A phenylalanine on a helix of the serine-protein kinase RsbW from Prosthecochloris lay against the light chain of the starting antibody Fv. Beside it were a histidine and a lysine, while the heavy chain covered neighbouring strands rich in serine and threonine. All structures and effects on binding described here came from computational prediction, not from laboratory measurement.

Target sequence: MKHAISITLNADIVYTRIASQVAGAAAEVYANEVGITGNIAEFCHAFELSVSESFTNSVRHANHQADGDVTINFFTDAKGLTAVVSDTNPEFNPVTPPPDVTLYPEGGYGLFIIHKLMDSISYSRKNDRNILTMTKSAHPPAI

Starting Fv: VH: EVQLQQSGPELVQPGASVKISCKTSGYSFTLYPMHWVKQSHGKSLEWIGGITIVIDDTSYKQSFKDKATLTVDKSSSTAYMELNSLTSEDSAVYYCATNYFGYWGQGTLVTVSA VL: DILLTQSPAILSVSPGERVSFSCRASQSVGISLHWFQQRINGSPRLLIEYAKHSLSGIPSRFSGSGSGTDFTLTINSVESEDIADYYCQQGIGIYKTFGSGTKLEIK

Predicted starting complex, target first:
Amino acid sequence: MKHAISITLNADIVYTRIASQVAGAAAEVYANEVGITGNIAEFCHAFELSVSESFTNSVRHANHQADGDVTINFFTDAKGLTAVVSDTNPEFNPVTPPPDVTLYPEGGYGLFIIHKLMDSISYSRKNDRNILTMTKSAHPPAI
Amino acid sequence: EVQLQQSGPELVQPGASVKISCKTSGYSFTLYPMHWVKQSHGKSLEWIGGITIVIDDTSYKQSFKDKATLTVDKSSSTAYMELNSLTSEDSAVYYCATNYFGYWGQGTLVTVSA
Amino acid sequence: DILLTQSPAILSVSPGERVSFSCRASQSVGISLHWFQQRINGSPRLLIEYAKHSLSGIPSRFSGSGSGTDFTLTINSVESEDIADYYCQQGIGIYKTFGSGTKLEIK
């Protein structure tokens, strides 16, 4: 596993497009370097949407904290590309719905979308950061 | 074909330790978290913990933090669970599972003699 | 801790009958609830993910529904091969929880 790219953004919704565009670009570089099985545009789109969903989730839970950040790390190997999204939010229960009733039950739909686009997602908490790890295989098994 | 092949049954004495292996094949071992699940005789399933292999991060259910140790050997695509200080309450079938519990090992029976 | 309570503990039905399994969460899990089948002497088998999405190769007689705290697994017409224990499971975050299980028996 090799670290390729790191970006750190304030936890502010205005940076969502930057986060997703970096994710798409990182996926494109990776896809071309390793020669993925399948459509490059779909591979890149999966990272754009998944990072957009996870970044937006981190911003919502930040509740406008003045010094909150979201860091996105990309790791590569021959088997796949991994995006690791971490935030400075307090430890959260991801099954607890946000207080905004217009988002219920949407807390689960974001993870469903990522699960359908990515081969793997995993939550953890380390060094006072919430961490979402998302991986897409370069060569997925046939259906 | 995805396969998770666990080590064979264990008969052990109280106070001992046991290390269960889960050898995998047919998929990219490092890309998917590995989970371990306990099932006592005639009872429900209980999650023990899991490893997010790509970032070497291990999470445990609180009740298992001092009981179980999860490790992996990436070169052999094998996951391990060690259970320490065994008591009769640890007698159970133990499963490894990956790909969001879509693939399971066959289970390893651990019997702690009274 | 998120508790998953399954009811009833045992369902006894005749072949061809429609059967429903209930799973209730102690707090909302959104749509992040999954259903498993475990036949005697077998490993658990994932049937339904995210409340209603069947995995490839699962017979069409199995379906799932619900969101929030109340979820249902339905077998539209029970077959003898469906004799098993059925578990719900939540695992959106770090910690995973399985329900208490429901045993399906055929009369």

HC and LC denote the antibody's heavy and light chains, each numbered sequentially from its first residue. Every design was made from the working design, the best up to that point, and compared with it.

Changing LC His53 to Leu, in CDR-L2, made no real difference to predicted complex formation. Histidine had rested against target Phe112, and leucine did the same. This suggested that a nonpolar surface could serve here in place of the imidazole ring. The starting Fv remained the working design.

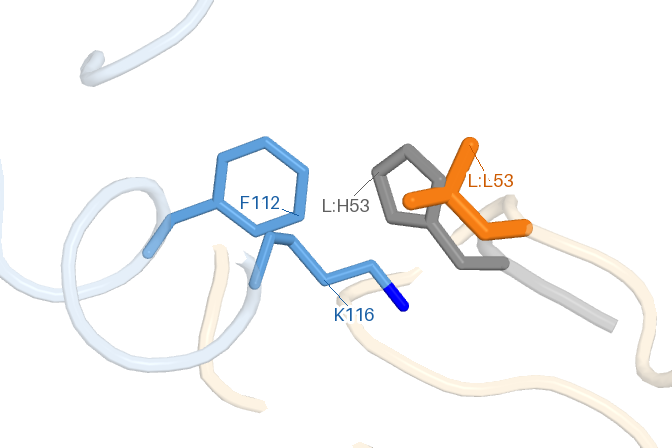
LC His53 to Leu near target Phe112 and Lys116, with the old side chain in gray, the new one in orange and target residues in blue. Only one of the repeated predictions is pictured each time, with dashes for its possible hydrogen bonds; the text follows the consensus of the predictions, so the two can differ.

HC Pro33 to Asp together with LC Tyr50 to Gly was predicted to weaken binding greatly. Pro33, in CDR-H1, had only grazed target Ser120, Ile121 and Ser122, whereas Tyr50, in CDR-L2, had lain against Phe112 and His115 on the target helix. The variant could not be placed reliably. Losing the aromatic ring or putting a charge in place of a rigid proline could each have been responsible, and neither change was kept.

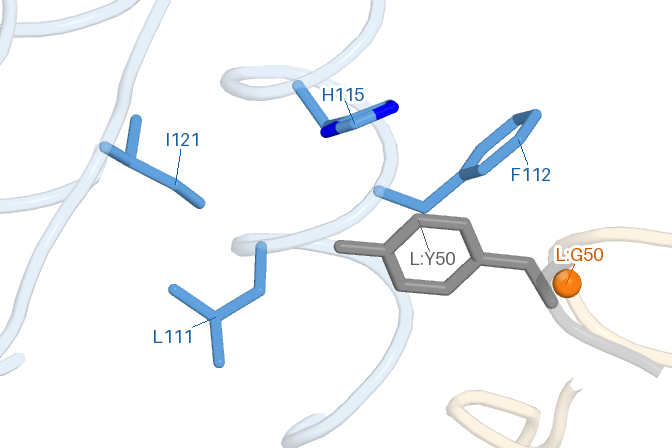
LC Tyr50 to Gly, with the variant laid onto the earlier pose, near target Leu111, Phe112, His115 and Ile121.

For LC Tyr50 to Val alone, the prediction was that binding went sharply down. The tyrosine's contacts with target Phe112 and His115 gave way to an uncertain placement of the Fv. Valine is hydrophobic but short, and probably could not span the two target rings as tyrosine had. Tyr50 stayed.

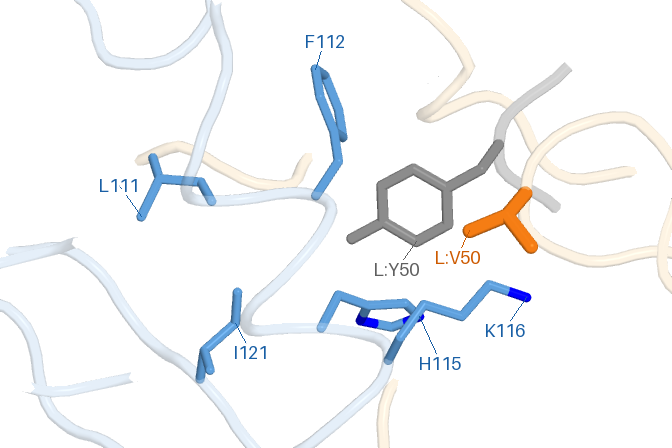
LC Tyr50 to Val beside target Leu111, Phe112, His115 and Lys116.

With LC Gly93 to Tyr, in CDR-L3, the modelled affinity moved upward. Glycine had hardly reached target Pro94 and Tyr123. The new ring settled against both and against target Phe92, although LC Ile92 drew away from target Leu111. Aromatic and proline rings make good packing partners, so the tyrosine probably covered surface that glycine had left unused. This became the working design.

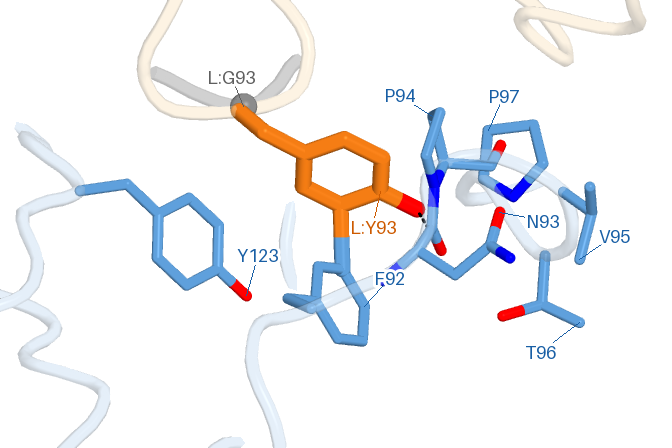
LC Gly93 to Tyr among target Phe92, Pro94 and Tyr123.

The paired changes HC Tyr32 to Arg and HC Asp57 to Glu enhanced predicted affinity. In CDR-H1, Tyr32 had leaned on target Asp119 and Ser120, while arginine formed a salt bridge with Asp119 and a hydrogen bond to its backbone. In CDR-H2, Asp57 had hydrogen-bonded to target Ser124, while the longer glutamate made a salt bridge with target Lys126 instead.

The Fv also shifted. HC Leu31 gained a backbone hydrogen bond with target Thr135, LC Glu49 came against target His115, and LC Tyr93 left target Pro94. Pairing opposite charges was a plausible source of the gain, but the credit could not be divided between the two changes. Both entered the working design.

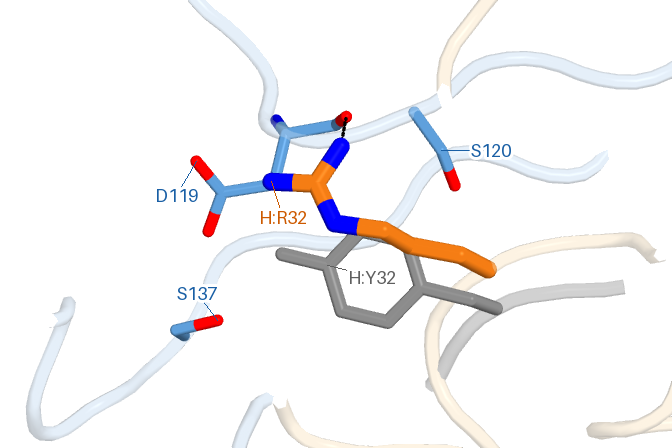
HC Tyr32 to Arg near target Asp119, Ser120 and Ser137.

The computed consequence of HC Leu31 to Phe, in CDR-H1, was a loss of binding. Leucine had fitted against target Lys79, Gly80, Thr135 and Ser137, with backbone hydrogen bonds to Ser120 and Thr135. Phenylalanine kept these except for the Ser137 contact, and LC Glu49 no longer pressed against target His115. The larger, flat ring seemed to fit this surface less well, so leucine was retained.

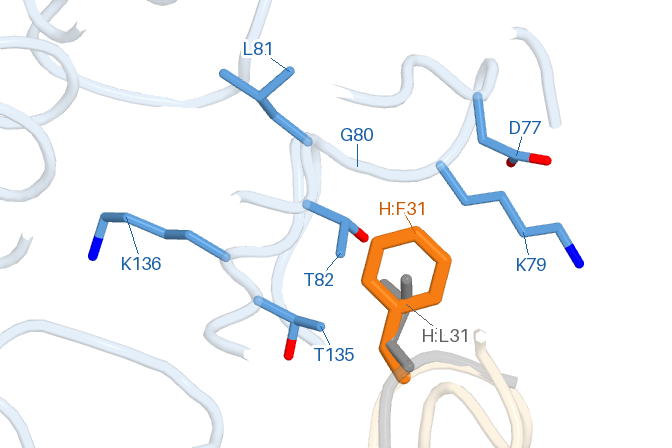
HC Leu31 to Phe beside target Lys79, Gly80, Thr82 and Thr135.

LC Ile92 to Lys, in CDR-L3, was predicted to weaken binding severely. Isoleucine by now only brushed target Leu111, yet with lysine no dependable complex emerged. So faint a contact did not explain the size of the loss. A charge may have been unwelcome near the target's nonpolar side chains, or isoleucine may have supported the shape of its own loop. The change was dropped.

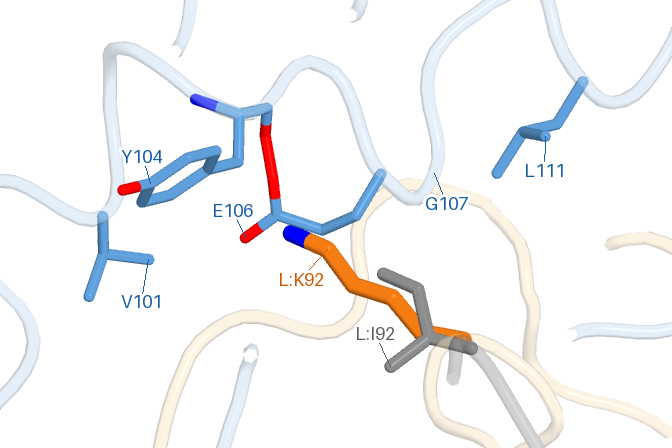
LC Ile92 to Lys, with the variant laid onto the earlier pose, near target Val101, Tyr104 and Leu111.

The call for LC His53 to Lys was that predicted binding fell steeply. Where histidine had met target Phe112, lysine found no stable partner, and LC Glu49 lost both its hydrogen bond and its packing with target His115. Since leucine had been tolerated earlier, the likely problem was the flexible, positively charged side chain, which was also near target Lys116. His53 was kept.

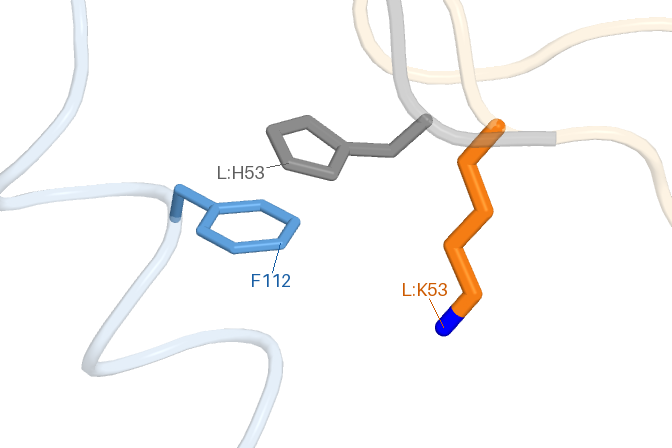
LC His53 to Lys next to target Phe112.

Under HC Ser28 to Thr, in CDR-H1, the modelled affinity scarcely moved. Both residues touched target Lys79. The Fv shifted, bringing LC Gln27 against target Val95 and taking HC Leu31 off Lys79. The extra methyl group appeared to bring no net benefit, and the working design stood.

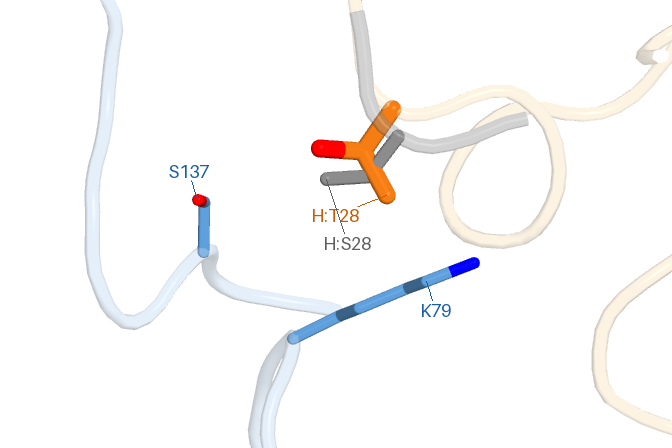
HC Ser28 to Thr near target Lys79 and Ser137.

Combining LC Glu49 to Gln with LC His53 to Ile greatly reduced predicted affinity. Glu49, a framework residue just before CDR-L2, had formed a salt bridge with target Lys116 and had both hydrogen-bonded to and lain against target His115. Neutral glutamine kept only a glancing contact with His115. Isoleucine still met target Phe112, as histidine had. The lost charge was therefore the likelier cause, though neither change was tried alone. Both were set aside.

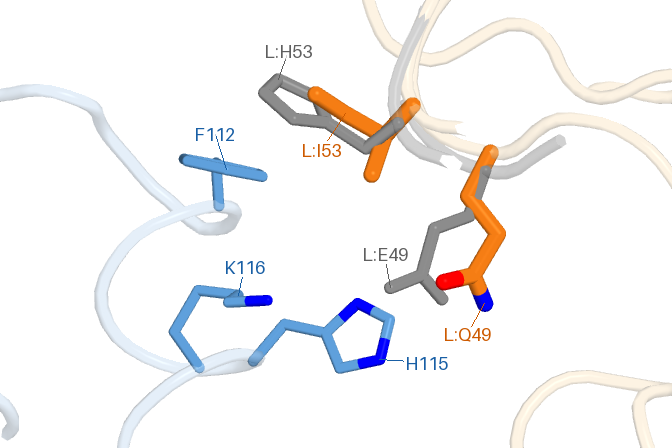
LC Glu49 to Gln and LC His53 to Ile facing target Phe112, His115 and Lys116.

HC Tyr100 to Asn, in CDR-H3, brought a gain in predicted complex formation. Tyrosine had contacted target His115, Ser120 and Ile121, with hydrogen bonds to the backbone of the latter two. Asparagine kept only the His115 contact, and the Fv shifted. The contacts did not account for the gain, though a smaller side chain may have let the rest of the interface settle better. Asn100 joined the working design.

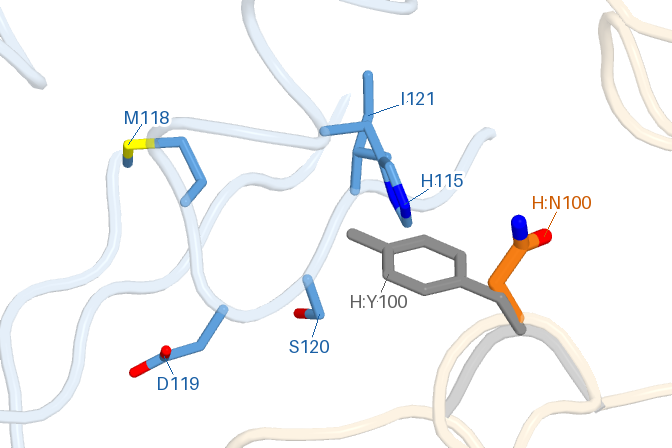
HC Tyr100 to Asn near target His115, Asp119, Ser120 and Ile121.

HC Thr52 to Leu with HC Ile55 to Leu, both in CDR-H2, was predicted to leave binding much weaker. Thr52 had hydrogen-bonded to target Ser122 and sat against it and Thr133, which Ile55 also touched. The variant had no trustworthy placement. Leucine at position 52 removed a hydroxyl and added bulk against the strands, while leucine at 55 altered the branching. Either could have spoiled the fit, and neither was adopted.

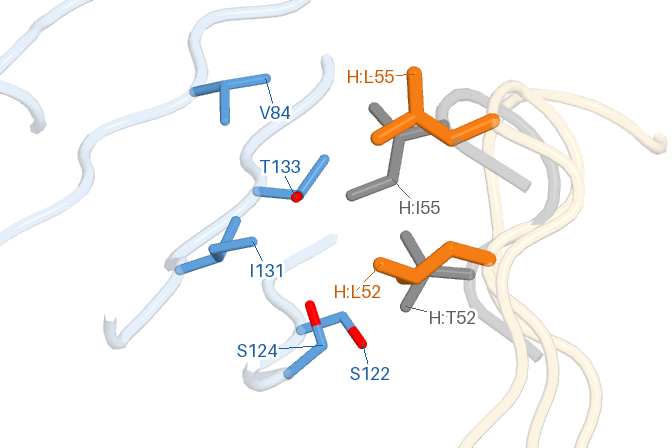
HC Thr52 to Leu and HC Ile55 to Leu, with the variant laid onto the earlier pose, near target Ser122, Ile131 and Thr133.

For LC Tyr95 to Pro, in CDR-L3, computed binding was far down. Tyrosine had only skimmed target Glu91 and Pro94, but the proline variant could not be positioned with any certainty. Those slight contacts did not explain the result. Proline restricts the backbone and may have distorted the loop carrying LC Tyr93 and Ile94. The tyrosine stayed.

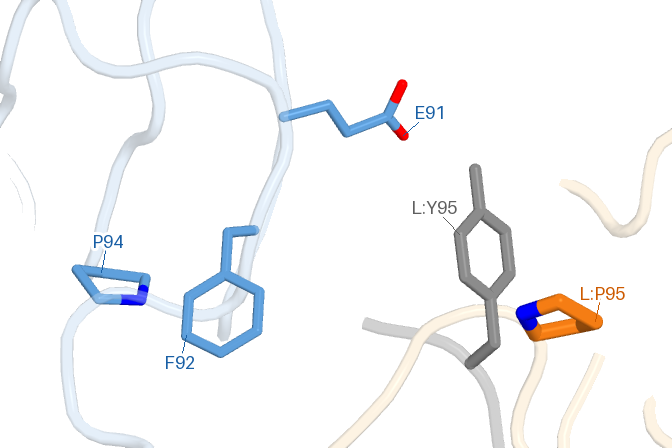
LC Tyr95 to Pro near target Glu91, Phe92 and Pro94.

With LC Gly30 to Ser, in CDR-L1, predicted affinity held about level. Glycine had been at the fringe of target Gly107, and serine was similarly marginal at Gly108. There seemed to be room for a small side chain but little for it to engage. The working design was unchanged.

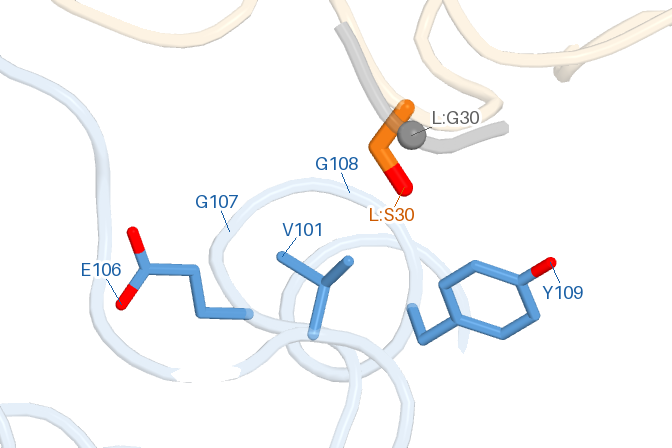
LC Gly30 to Ser beside target Gly107, Gly108 and Tyr109.

LC Tyr50 to Lys markedly reduced predicted affinity. Tyrosine had covered target Leu111, Phe112 and His115, whereas lysine touched only His115 and hydrogen-bonded to its backbone. The Fv moved, and the HC made new contacts with target Asp77 and Met1. Meanwhile HC Leu31 lost its packing against target Lys79 and Thr135 and its backbone bond with Ser120. Taken with the valine and glycine designs, this suggested that the helix needed a broad ring at LC position 50. The change was not kept.

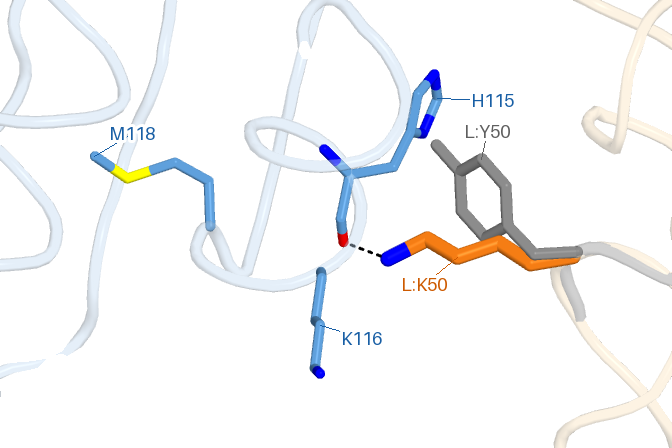
LC Tyr50 to Lys, with the old binder laid onto the new pose, near target His115, Lys116 and Met118.

The best design overall carried LC Gly93 to Tyr, HC Tyr32 to Arg, HC Asp57 to Glu and HC Tyr100 to Asn. It was predicted to bind far better than the starting Fv, and its interface was modelled with confidence.

Final Fv: VH: EVQLQQSGPELVQPGASVKISCKTSGYSFTLRPMHWVKQSHGKSLEWIGGITIVIDETSYKQSFKDKATLTVDKSSSTAYMELNSLTSEDSAVYYCATNNFGYWGQGTLVTVSA VL: DILLTQSPAILSVSPGERVSFSCRASQSVGISLHWFQQRINGSPRLLIEYAKHSLSGIPSRFSGSGSGTDFTLTINSVESEDIADYYCQQGIYIYKTFGSGTKLEIK

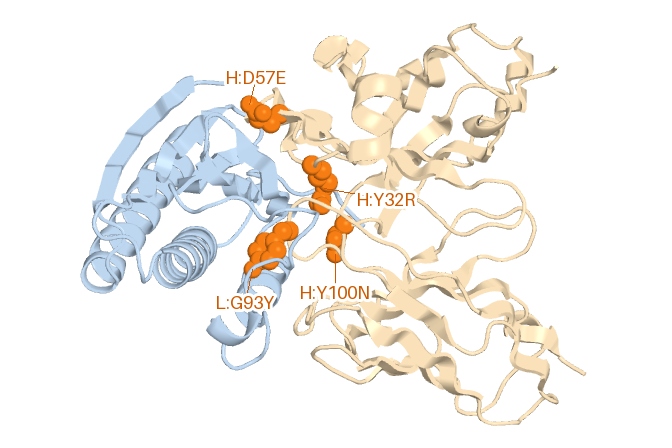
The whole final complex, with the target in pale blue, the binder in pale orange and the side chains that differ from the start as orange spheres.

At the target helix, the predictions favored an aromatic LC Tyr50 across Leu111, Phe112 and His115, and an acidic LC Glu49 facing His115 and Lys116. Histidine or leucine served at LC 53, and LC Ile31 added nonpolar packing against target Tyr109 and Phe112. In CDR-L3, they favored a ring at LC 93 against target Phe92 and Tyr123, flanked by isoleucines at 92 and 94.

Along the target strands, they favored HC Arg32 and Glu57, tested only as a pair, opposite Asp119 and Lys126. They also favored leucine over phenylalanine at HC 31, the hydroxyl-bearing HC Thr52 at target Ser122 with HC Ile55 at Thr133, and asparagine over tyrosine at HC 100. Small changes at HC 28 and LC 30 mattered little. The predictions argued against lysine at LC 50, 53 or 92, a small side chain at LC 50, and proline at LC 95, even though the residues at LC 92 and 95 had made only slight contact with the target.